Interviewer: The target is TsaB from Candidatus Buchananbacteria, the dimerization subunit of a tRNA threonylcarbamoyltransferase complex, or possibly one domain of it. Its sequence is: MYLIINTAISKSLEVILAKNSTDFNIREIEGEYKQAENLLPLIKESLNNQHNNLEDIKGIAVVTGPGGFTALRIGVVTANVLAYALNVPVIGLNLTEFSNNEELIAKTMTKLKSTKTGGVVMPEYGREPNIS

The starting binder is an antibody Fv: VH: DVQLQESGPSLVKPSQTLSLTCSVTGDSIKNNYWSWIRKFPGNRLEYMGYVDGADYTYYNPSLKSRISITRDTSKNQYYLDLNSVTTEDTATYYCANFFTIYWGQGTLVTVSA VL: DIVLTQSPATLSVTPGNSVSLSCRASQSVFILLHWYQQKSHESPRLLIKYSKKRESGIPSRFSGSGSGTDFTLSINSVETEDFGMYFCQQLTSFPYTFGGGTKLEIK

The predicted pose of the binder on its target:
């Protein structure tokens, strides 16, 4: 199965555990500035609710932005650390690359098939102003 | 593959800025996170902070505004500046990648009058 | 900050015997705990990642276990090359703190 982390949405934290684009579970926590203390507990809770453990994760995706600096750092760094710890590939997806969860999961699966273990993902902190 | 090497002074006077360089070979520093760690006399390790691929930094609160970590991607180097040092900053300083797999050999910096 | 307490501080062992080293966290670190070996005048060497996964090239006599707050590094049939310092590190919450270390020495 695949783990997808999204901390790019304002005032929420979202975790998806997916076997495929039609077989997935979403958990979220609402609340400003709660990502640091809640992300790993939410991942653990999501795995337990699906009767899975960390070793069942075959790849990780994280939404890279745009989003708030601190929230994106927490999500992206957590994804990188877990991918390294589990020895699985990690990929990033920008919010502009998908319109719904099914599309997010499908693109995650496609990108992970061609991604080697050992890489890292960088956050994309916010959109530059259109001030030119 | 990836190798890290610290360089800089071994002796710094109190109140001065401690400045160290980490030279990275075997990979581009653009594509990863890079950290500084120090080991005090008595074997206590402290994670000082890191810099990411977009030049954003995250610093241990214990160092407050004294620490700065910067990069020069054209030289494939990143740097530590620690301001206003005291004898309590005497330690062996290591550069390491974010996941602390690859470590430099370490450089002892003594802060003494 | 998450405090990692390692025990014992020093462990004397005759080569060939087995030992266990403890690391306790002040709050849950999930499974994101790594173990390092550091010999005199060397850099730390990663042994075990995420509580129980041996790093590539690490002898099978090293094993890790635990989750949450209590973690153990086991060394079966200690060899003379194993003497040195052992540290744990958590990677759940910045700053990514280290334990105080266990010195493994010859008895």
């Amino acid at each position: 199965m695949y783990l997808i982390i999204n901390t790019a949405i304002s005032k929420s934290l979202e975790v998806i555990l997916a076997k495929n684009s039609t077989d997935f579970n979403i958990r979220e926590i609402e609340g400003e500035y709660k990502q640091a203390e809640n992300l790993l507990p939410l991942i653990k809770e999501s795995l337990n609710n699906q009767h899975n453990n960390l070793e069942d994760i075959k790849g990780i995706a994280v939404v890279t932005g745009p989003g708030g600096f601190t929230a994106l750092r927490i999500g992206v760094v957590t994804a990188n650390v877990l991918a390294y710890a589990l020895n699985v590939p990690v990929i990033g997806l920008n919010l502009t690359e998908f319109s719904n969860n099914e599309e997010l999961i499908a693109k995650t699966m496609t990108k992970l098939k061609s991604t080697k273990t050992g890489g890292v993902v960088m956050p994309e902190y916010g959109r530059e102003p259109n001030i030119s | 593959d990836v190798q890290l090497q610290e360089s800089g002074p071994s002796l710094v006077k109190p109140s001065q800025t401690l400045s160290l360089t980490c030279s990275v070979t075997g990979d581009s520093i653009k594509n990863n996170y890079w950290s500084w760690i120090r080991k005090f006399p008595g074997n206590r390790l402290e994670y000082m902070g890191y810099v990411d691929g977009a030049d954003y930094t995250y610093y241990n609160p214990s160092l407050k505004s004294r620490i700065s970590i910067t990069r020069d991607t054209s030289k494939n180097q990143y740097y530590l500046d620690l301001n206003s040092v005291t004898t309590e900053d005497t330690a062996t300083y290591y550069c390491a990648n974010f996941f602390t797999i690859y470590w430099g050999q370490g450089t002892l910096v003594t802060v003494s009058a | 900050d998450i405090v990692l307490t390692q025990s014992p501080a020093t462990l004397s062992v005759t080569p060939g015997n087995s030992v266990s080293l403890s690391c306790r966290a002040s709050q849950s670190v999930f499974i994101l705990l790594h173990w390092y070996q550091q010999k005199s005048h060397e850099s730390p060497r990663l042994l075990i990642k995420y509580s129980k996964k041996r790093e590539s090239g690490i002898p099978s006599r090293f094993s890790g276990s635990g989750s949450g707050t209590d973690f153990t590094l086991s060394i079966n049939s200690v060899e003379t090359e194993d003497f040195g310092m052992y540290f744990c590190q958590q990677l759940t919450s910045f700053p990514y703190t280290f334990g105080g270390g266990t010195k493994l020495e010859i008895k």

Where does it sit?

Designer: On a largely hydrophobic helical surface and a neighboring loop. Every structure and outcome here is computed, not measured. H: and L: mark the binder's heavy and light chains, each numbered sequentially, and unprefixed residues are the target's.

Interviewer: How would L:I31F, L:F94L and L:Y96F change engagement with the target?

Designer: They are predicted to strengthen it, and this becomes the best design so far. In CDR-L1, L:I31 packs only against L54, while phenylalanine also reaches L82 and A85. In CDR-L3, L:L94 gains a contact with V77, and L:F96 only grazes the target. Fuller hydrophobic coverage probably helps, though the three share the credit.

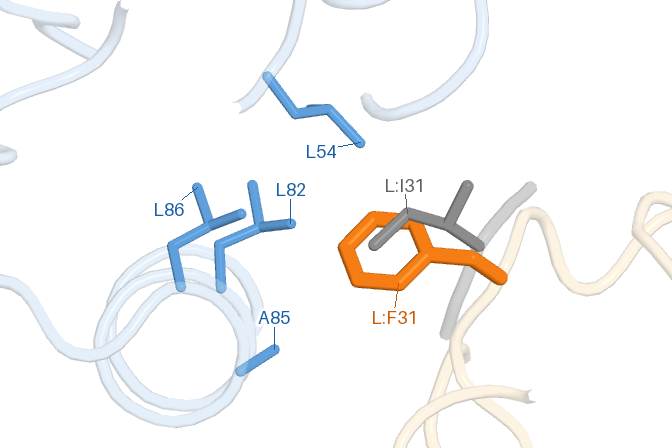
L:I31F beside L54, L82 and A85, with the old side chain gray, the new one orange and target residues blue. Only one of the repeated predictions is pictured each time, with dashes for its possible hydrogen bonds; the description keeps to bonds found in a majority of the models.

Interviewer: What is the expected affinity change for H:Y56N?

Designer: None to speak of, so the best design so far stands. This CDR-H2 tyrosine lies against Y125, E128 and P129 and hydrogen-bonds to the R127 backbone. Asparagine keeps only Y125, suggesting that the other contacts add little here.

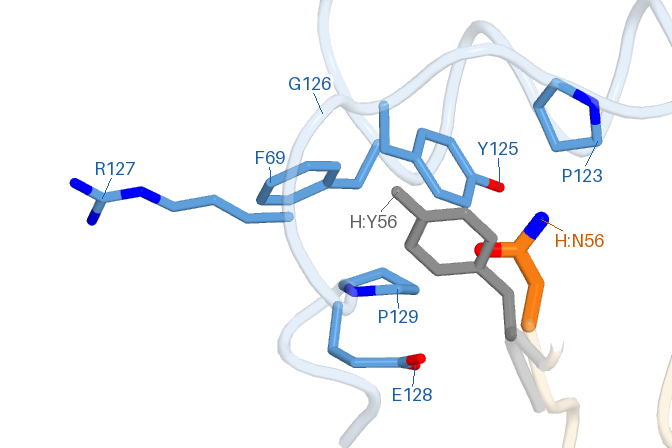
H:Y56N near Y125, R127, E128 and P129.

Interviewer: Does combining H:N31D, H:Y50L, H:Y56I and L:F30L enhance binding?

Designer: No, it reduces predicted binding. H:L50 gives up tyrosine's faint contact with R73 and V77, and H:I56 retains only Y125, while the other two keep their partners. Asparagine at H:56 loses the same contacts harmlessly, so that loss alone is an unlikely explanation.

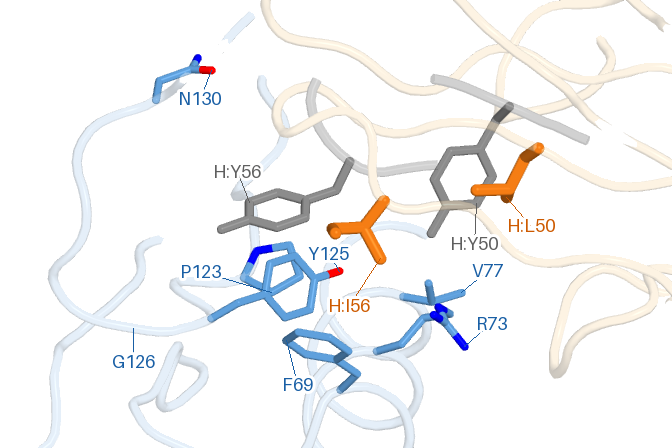
H:Y56I and H:Y50L near R73, V77 and Y125.

Interviewer: How would H:Y56R, H:F99T and L:F31V affect engagement?

Designer: They weaken it in the model. H:R56 trades the loop for F69. In CDR-H3, H:F99 covers N80, V81, Y84 and V120, but threonine reaches only Y84, and L:V31 merely brushes L54. Smaller side chains plausibly leave the hydrophobic surface underfilled.

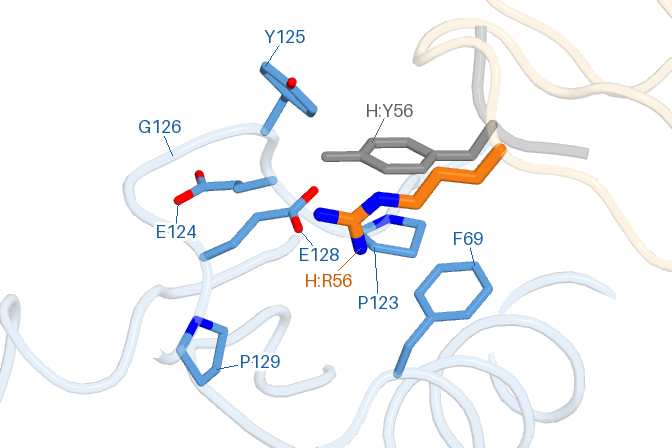
H:Y56R near F69, Y125, E128 and P129.

Interviewer: What affinity change is expected from H:Y58W, H:F99M, L:L91R and L:T92S?

Designer: A decrease. H:W58 packs more against R73, but H:M99 loses V81 and V120, and L:S92 slackens against L40. L:R91 puts a charge near hydrophobic V81, which may be costly, though this step doesn't isolate it.

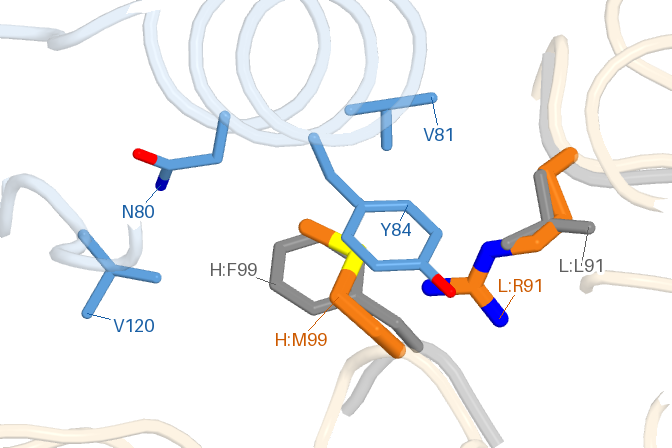
H:F99M and L:L91R near N80, V81, Y84 and V120.

Interviewer: Do H:Y33L, H:T57I, H:I101F and L:L32I enhance binding?

Designer: No, predicted binding falls sharply, and no reliable pose emerges. In the best design so far, H:Y33 in CDR-H1 packs against V120 and M122 and hydrogen-bonds to N80 and the V121 backbone. Leucine cannot make those bonds. The packing of L:L32 against L40, V81 and L82, or H:I101 against Y84, may also suffer from a change of shape.

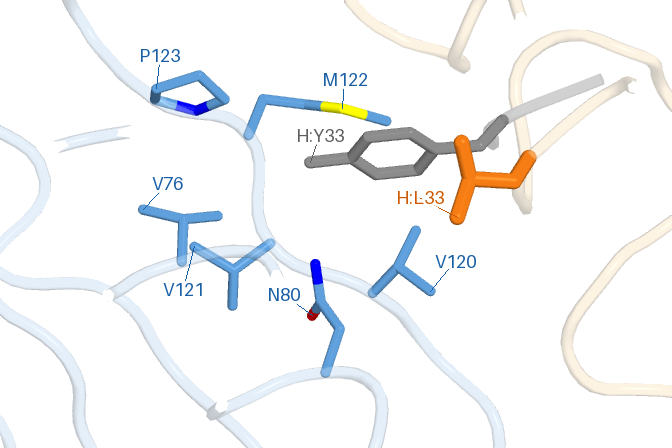
H:Y33L laid onto the earlier design's pose, near N80, V120, V121 and M122.

Interviewer: How would H:A54K alter engagement?

Designer: It is predicted to strengthen it, giving a new best design so far. Alanine in this CDR-H2 position hardly reaches P129, whereas lysine lies against M122, probably using the hydrocarbon part of its long side chain. The H:T57 backbone also gains a hydrogen bond to R73.

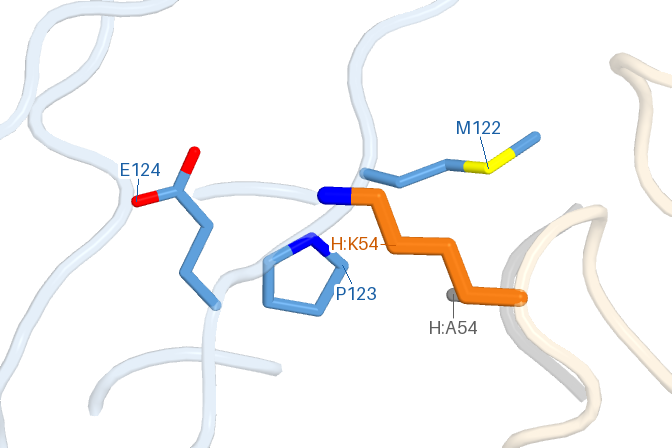
H:A54K beside M122, P123 and E124.

Interviewer: What is the expected affinity change for H:T57G, L:L32N and L:L91R?

Designer: A large decrease, with the binder's placement left uncertain. Asparagine and arginine bring polar groups to where leucines face V81 and its hydrophobic neighbors, and burying such groups is usually costly. Glycine could also loosen the backbone that bonds to R73.

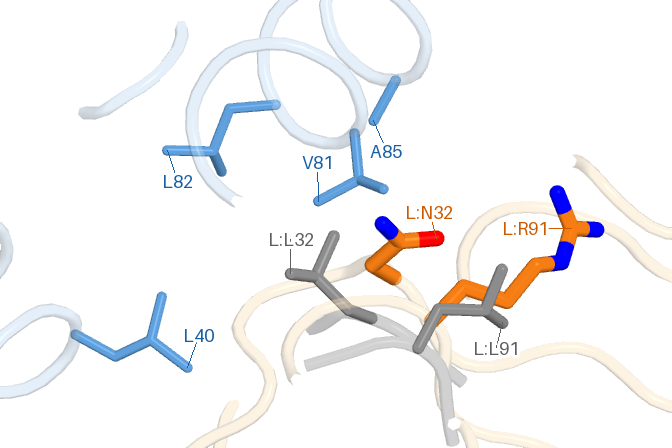
L:L32N and L:L91R near L40, V81, L82 and A85.

Interviewer: Does the variant with H:D55G, H:F98L and L:T92A enhance binding?

Designer: Yes, it enhances predicted binding, and all three carry forward. Yet each makes less contact: H:G55 leaves P129 and N130, H:L98 leaves V77 and just grazes N80, and L:A92 eases off L40. Elsewhere, H:K54 gains a hydrogen bond to the P123 backbone and L:F30 picks up P41, but other contacts disappear. The contacts don't clearly explain the gain.

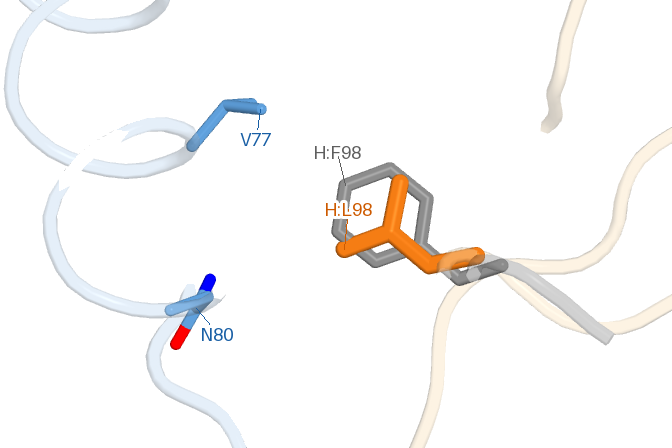
H:F98L near V77 and N80.

Interviewer: How would H:N32M, L:F30W, L:K53L and L:L94W change engagement?

Designer: They weaken it greatly in the prediction, which cannot settle on a pose. Beforehand, H:N32 touches V120, L:F30 covers L40, P41 and K44, L:K53 bonds to the A85 backbone, and L:L94 fits against R73 and V77. Added bulk may crowd one of these spots, but we can't tell which.

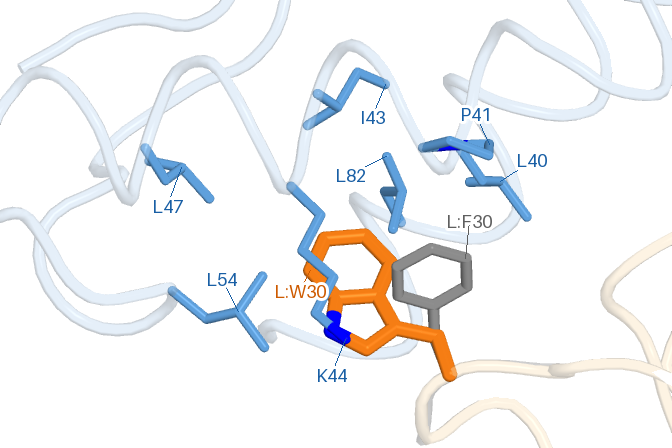
L:F30W near L40, P41, K44 and L54.

Interviewer: What is expected for affinity with H:Y33D, H:T57E, H:Y58D and L:K49D?

Designer: A steep drop, with no dependable binding geometry. Acids might seem to suit nearby R73, but these remove the H:Y33 ring from V120 and M122 and the H:Y58 ring from R73 itself. Several new carboxylates would probably be costly to strip of water on this surface.

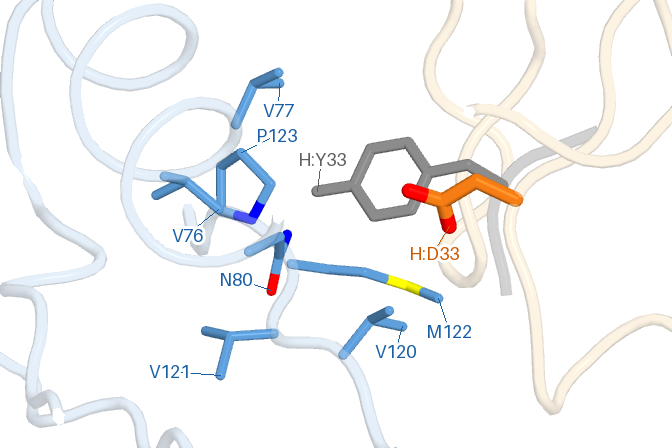
H:Y33D laid onto the earlier design's pose, near N80, V120, V121 and M122.

Interviewer: Do H:Y33F, L:K53R and L:A92T enhance binding?

Designer: No, they reduce computed binding. H:F33 still packs against V120 and M122, but without the hydroxyl, the hydrogen bonds to N80 and V121 are gone. L:R53 loses the bond to A85, while L:T92 regains L40. I suspect the hydroxyl, although it isn't tested alone.

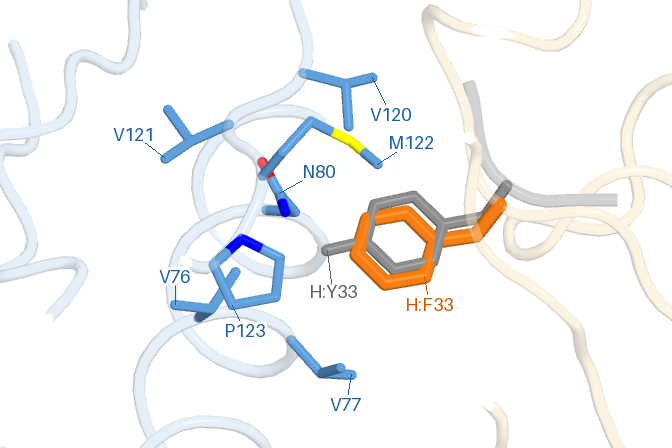
H:Y33F beside N80, V120, V121 and M122.

Interviewer: How would H:F99M, L:F30W, L:Y50F and L:K53G affect engagement?

Designer: They are predicted to strengthen it, making this the best design so far. L:W30 gives up P41 but spreads over L40, I43, K44, L47 and L54, a patch that seems to suit a broad ring. L:F50 in CDR-L2 adds V81 to Y84 and A85, and heavy-chain framework residues reach S132. The set tolerates H:M99 losing V120 and L:G53 losing the A85 bond. Both L:F30W and H:F99M appear in earlier setbacks, so a group's result is no verdict on each member.

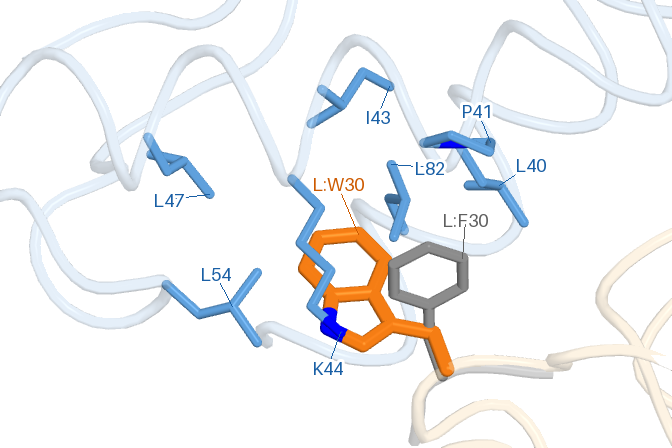
L:F30W beside L40, I43, K44, L47 and L54.

Interviewer: What is the expected affinity change for H:Y50F?

Designer: Essentially none, so tyrosine stays. Either ring packs against R73 and V77 from CDR-H2, which suggests this hydroxyl is dispensable. A framework hydrogen bond from H:R71 to S132 disappears at no evident cost.

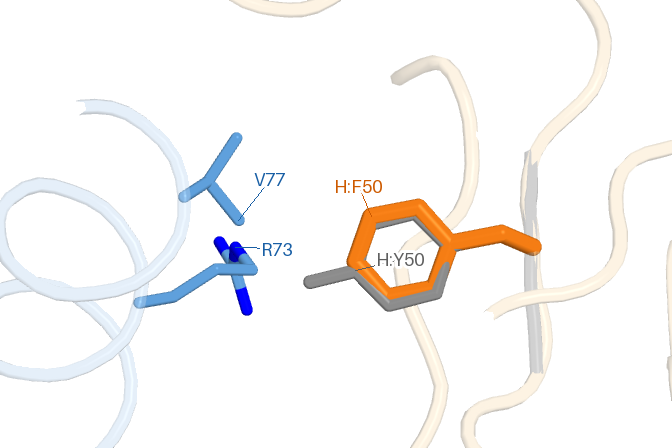
H:Y50F beside R73 and V77.

Interviewer: Does combining H:G53A, H:Y56F, L:W30F and L:F50Y enhance binding?

Designer: No, it greatly reduces predicted binding. The light-chain reversals give up I43 and L47 at L:30, though L82 is gained, and V81 and Y84 at L:50. H:F56 loses the R127 bond, which seemed expendable earlier. H:A53 adds packing against M122, but replacing glycine may strain its loop. The damage could have several sources.

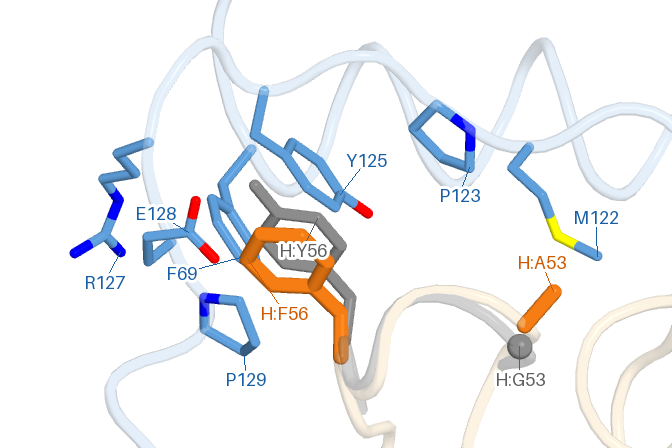
H:Y56F and H:G53A near M122, Y125, R127 and P129.

Interviewer: How would H:K54L change engagement?

Designer: It leaves modelled engagement about the same, so lysine stays. Leucine packs against M122 too. Together with the earlier gain over alanine, that suggests reach matters more than charge here.

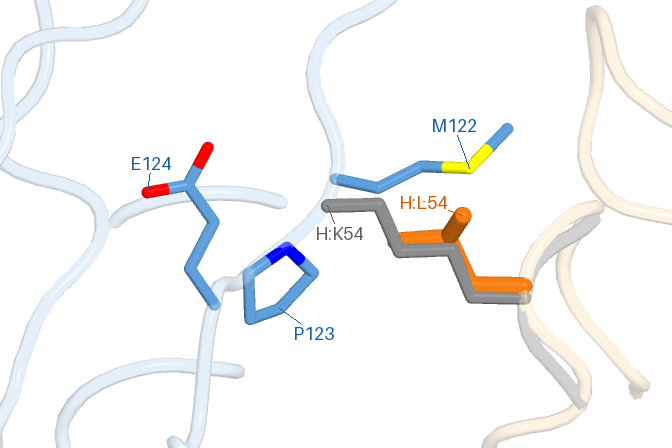
H:K54L beside M122, P123 and E124.

Interviewer: What affinity change is expected for H:D52N, H:Y58F, H:I101Q and L:F31Y?

Designer: A large decrease, and the pose becomes unreliable. The original residues pack against M122, R73, Y84 and the L54, L82 and A85 patch, respectively. H:Q101 and L:Y31 bring polar groups to hydrophobic contacts, a plausible but unisolated cause.

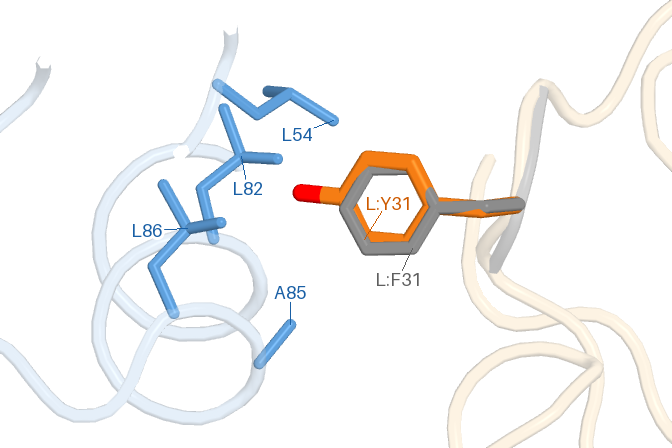
L:F31Y laid onto the earlier design's pose, near L54, L82, A85 and L86.

Interviewer: Which design comes out best overall?

Designer: The one from the step that combines H:F99M, L:F30W, L:Y50F and L:K53G. It also carries H:A54K, H:D55G, H:F98L, L:I31F, L:T92A, L:F94L and L:Y96F. It is predicted to bind far better than the start, with a confidently modelled interface. Its sequence is: VH: DVQLQESGPSLVKPSQTLSLTCSVTGDSIKNNYWSWIRKFPGNRLEYMGYVDGKGYTYYNPSLKSRISITRDTSKNQYYLDLNSVTTEDTATYYCANLMTIYWGQGTLVTVSA VL: DIVLTQSPATLSVTPGNSVSLSCRASQSVWFLLHWYQQKSHESPRLLIKFSKGRESGIPSRFSGSGSGTDFTLSINSVETEDFGMYFCQQLASLPFTFGGGTKLEIK

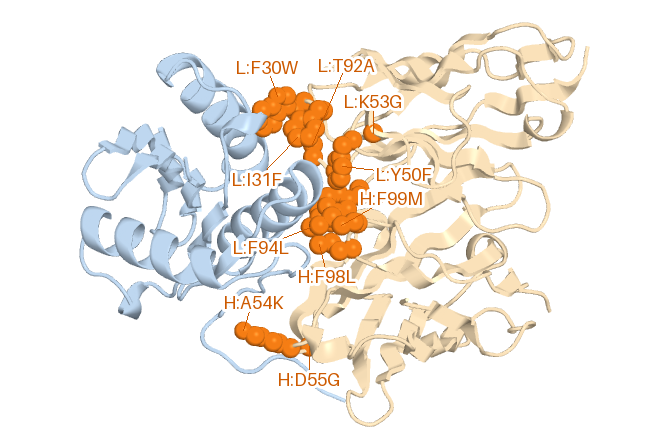
The final complex, with the target pale blue, the binder pale orange and side chains that differ from the start as orange spheres.

Interviewer: So what does this target want from a binder?

Designer: The predictions favor broad hydrophobic coverage of the helices: tryptophan at L:30 over L40, I43 and L47, phenylalanine at L:31 and L:50 around A85, and leucine at L:32 and L:94 against V81 and V77. H:M99 and H:I101 cover Y84, and rings at H:50 and H:58 meet R73.

Along the loop, they favor tyrosine at H:33, with its hydrogen bonds to N80 and V121, and a side chain at H:54 long enough to reach M122. H:56 tolerates asparagine despite the lost contacts.

They disfavor polar or charged groups against the hydrophobic patches, clusters of acids, and small side chains at L:31 and H:99. Most of these lessons come from grouped substitutions, so they are firmer for the combinations than for any single position.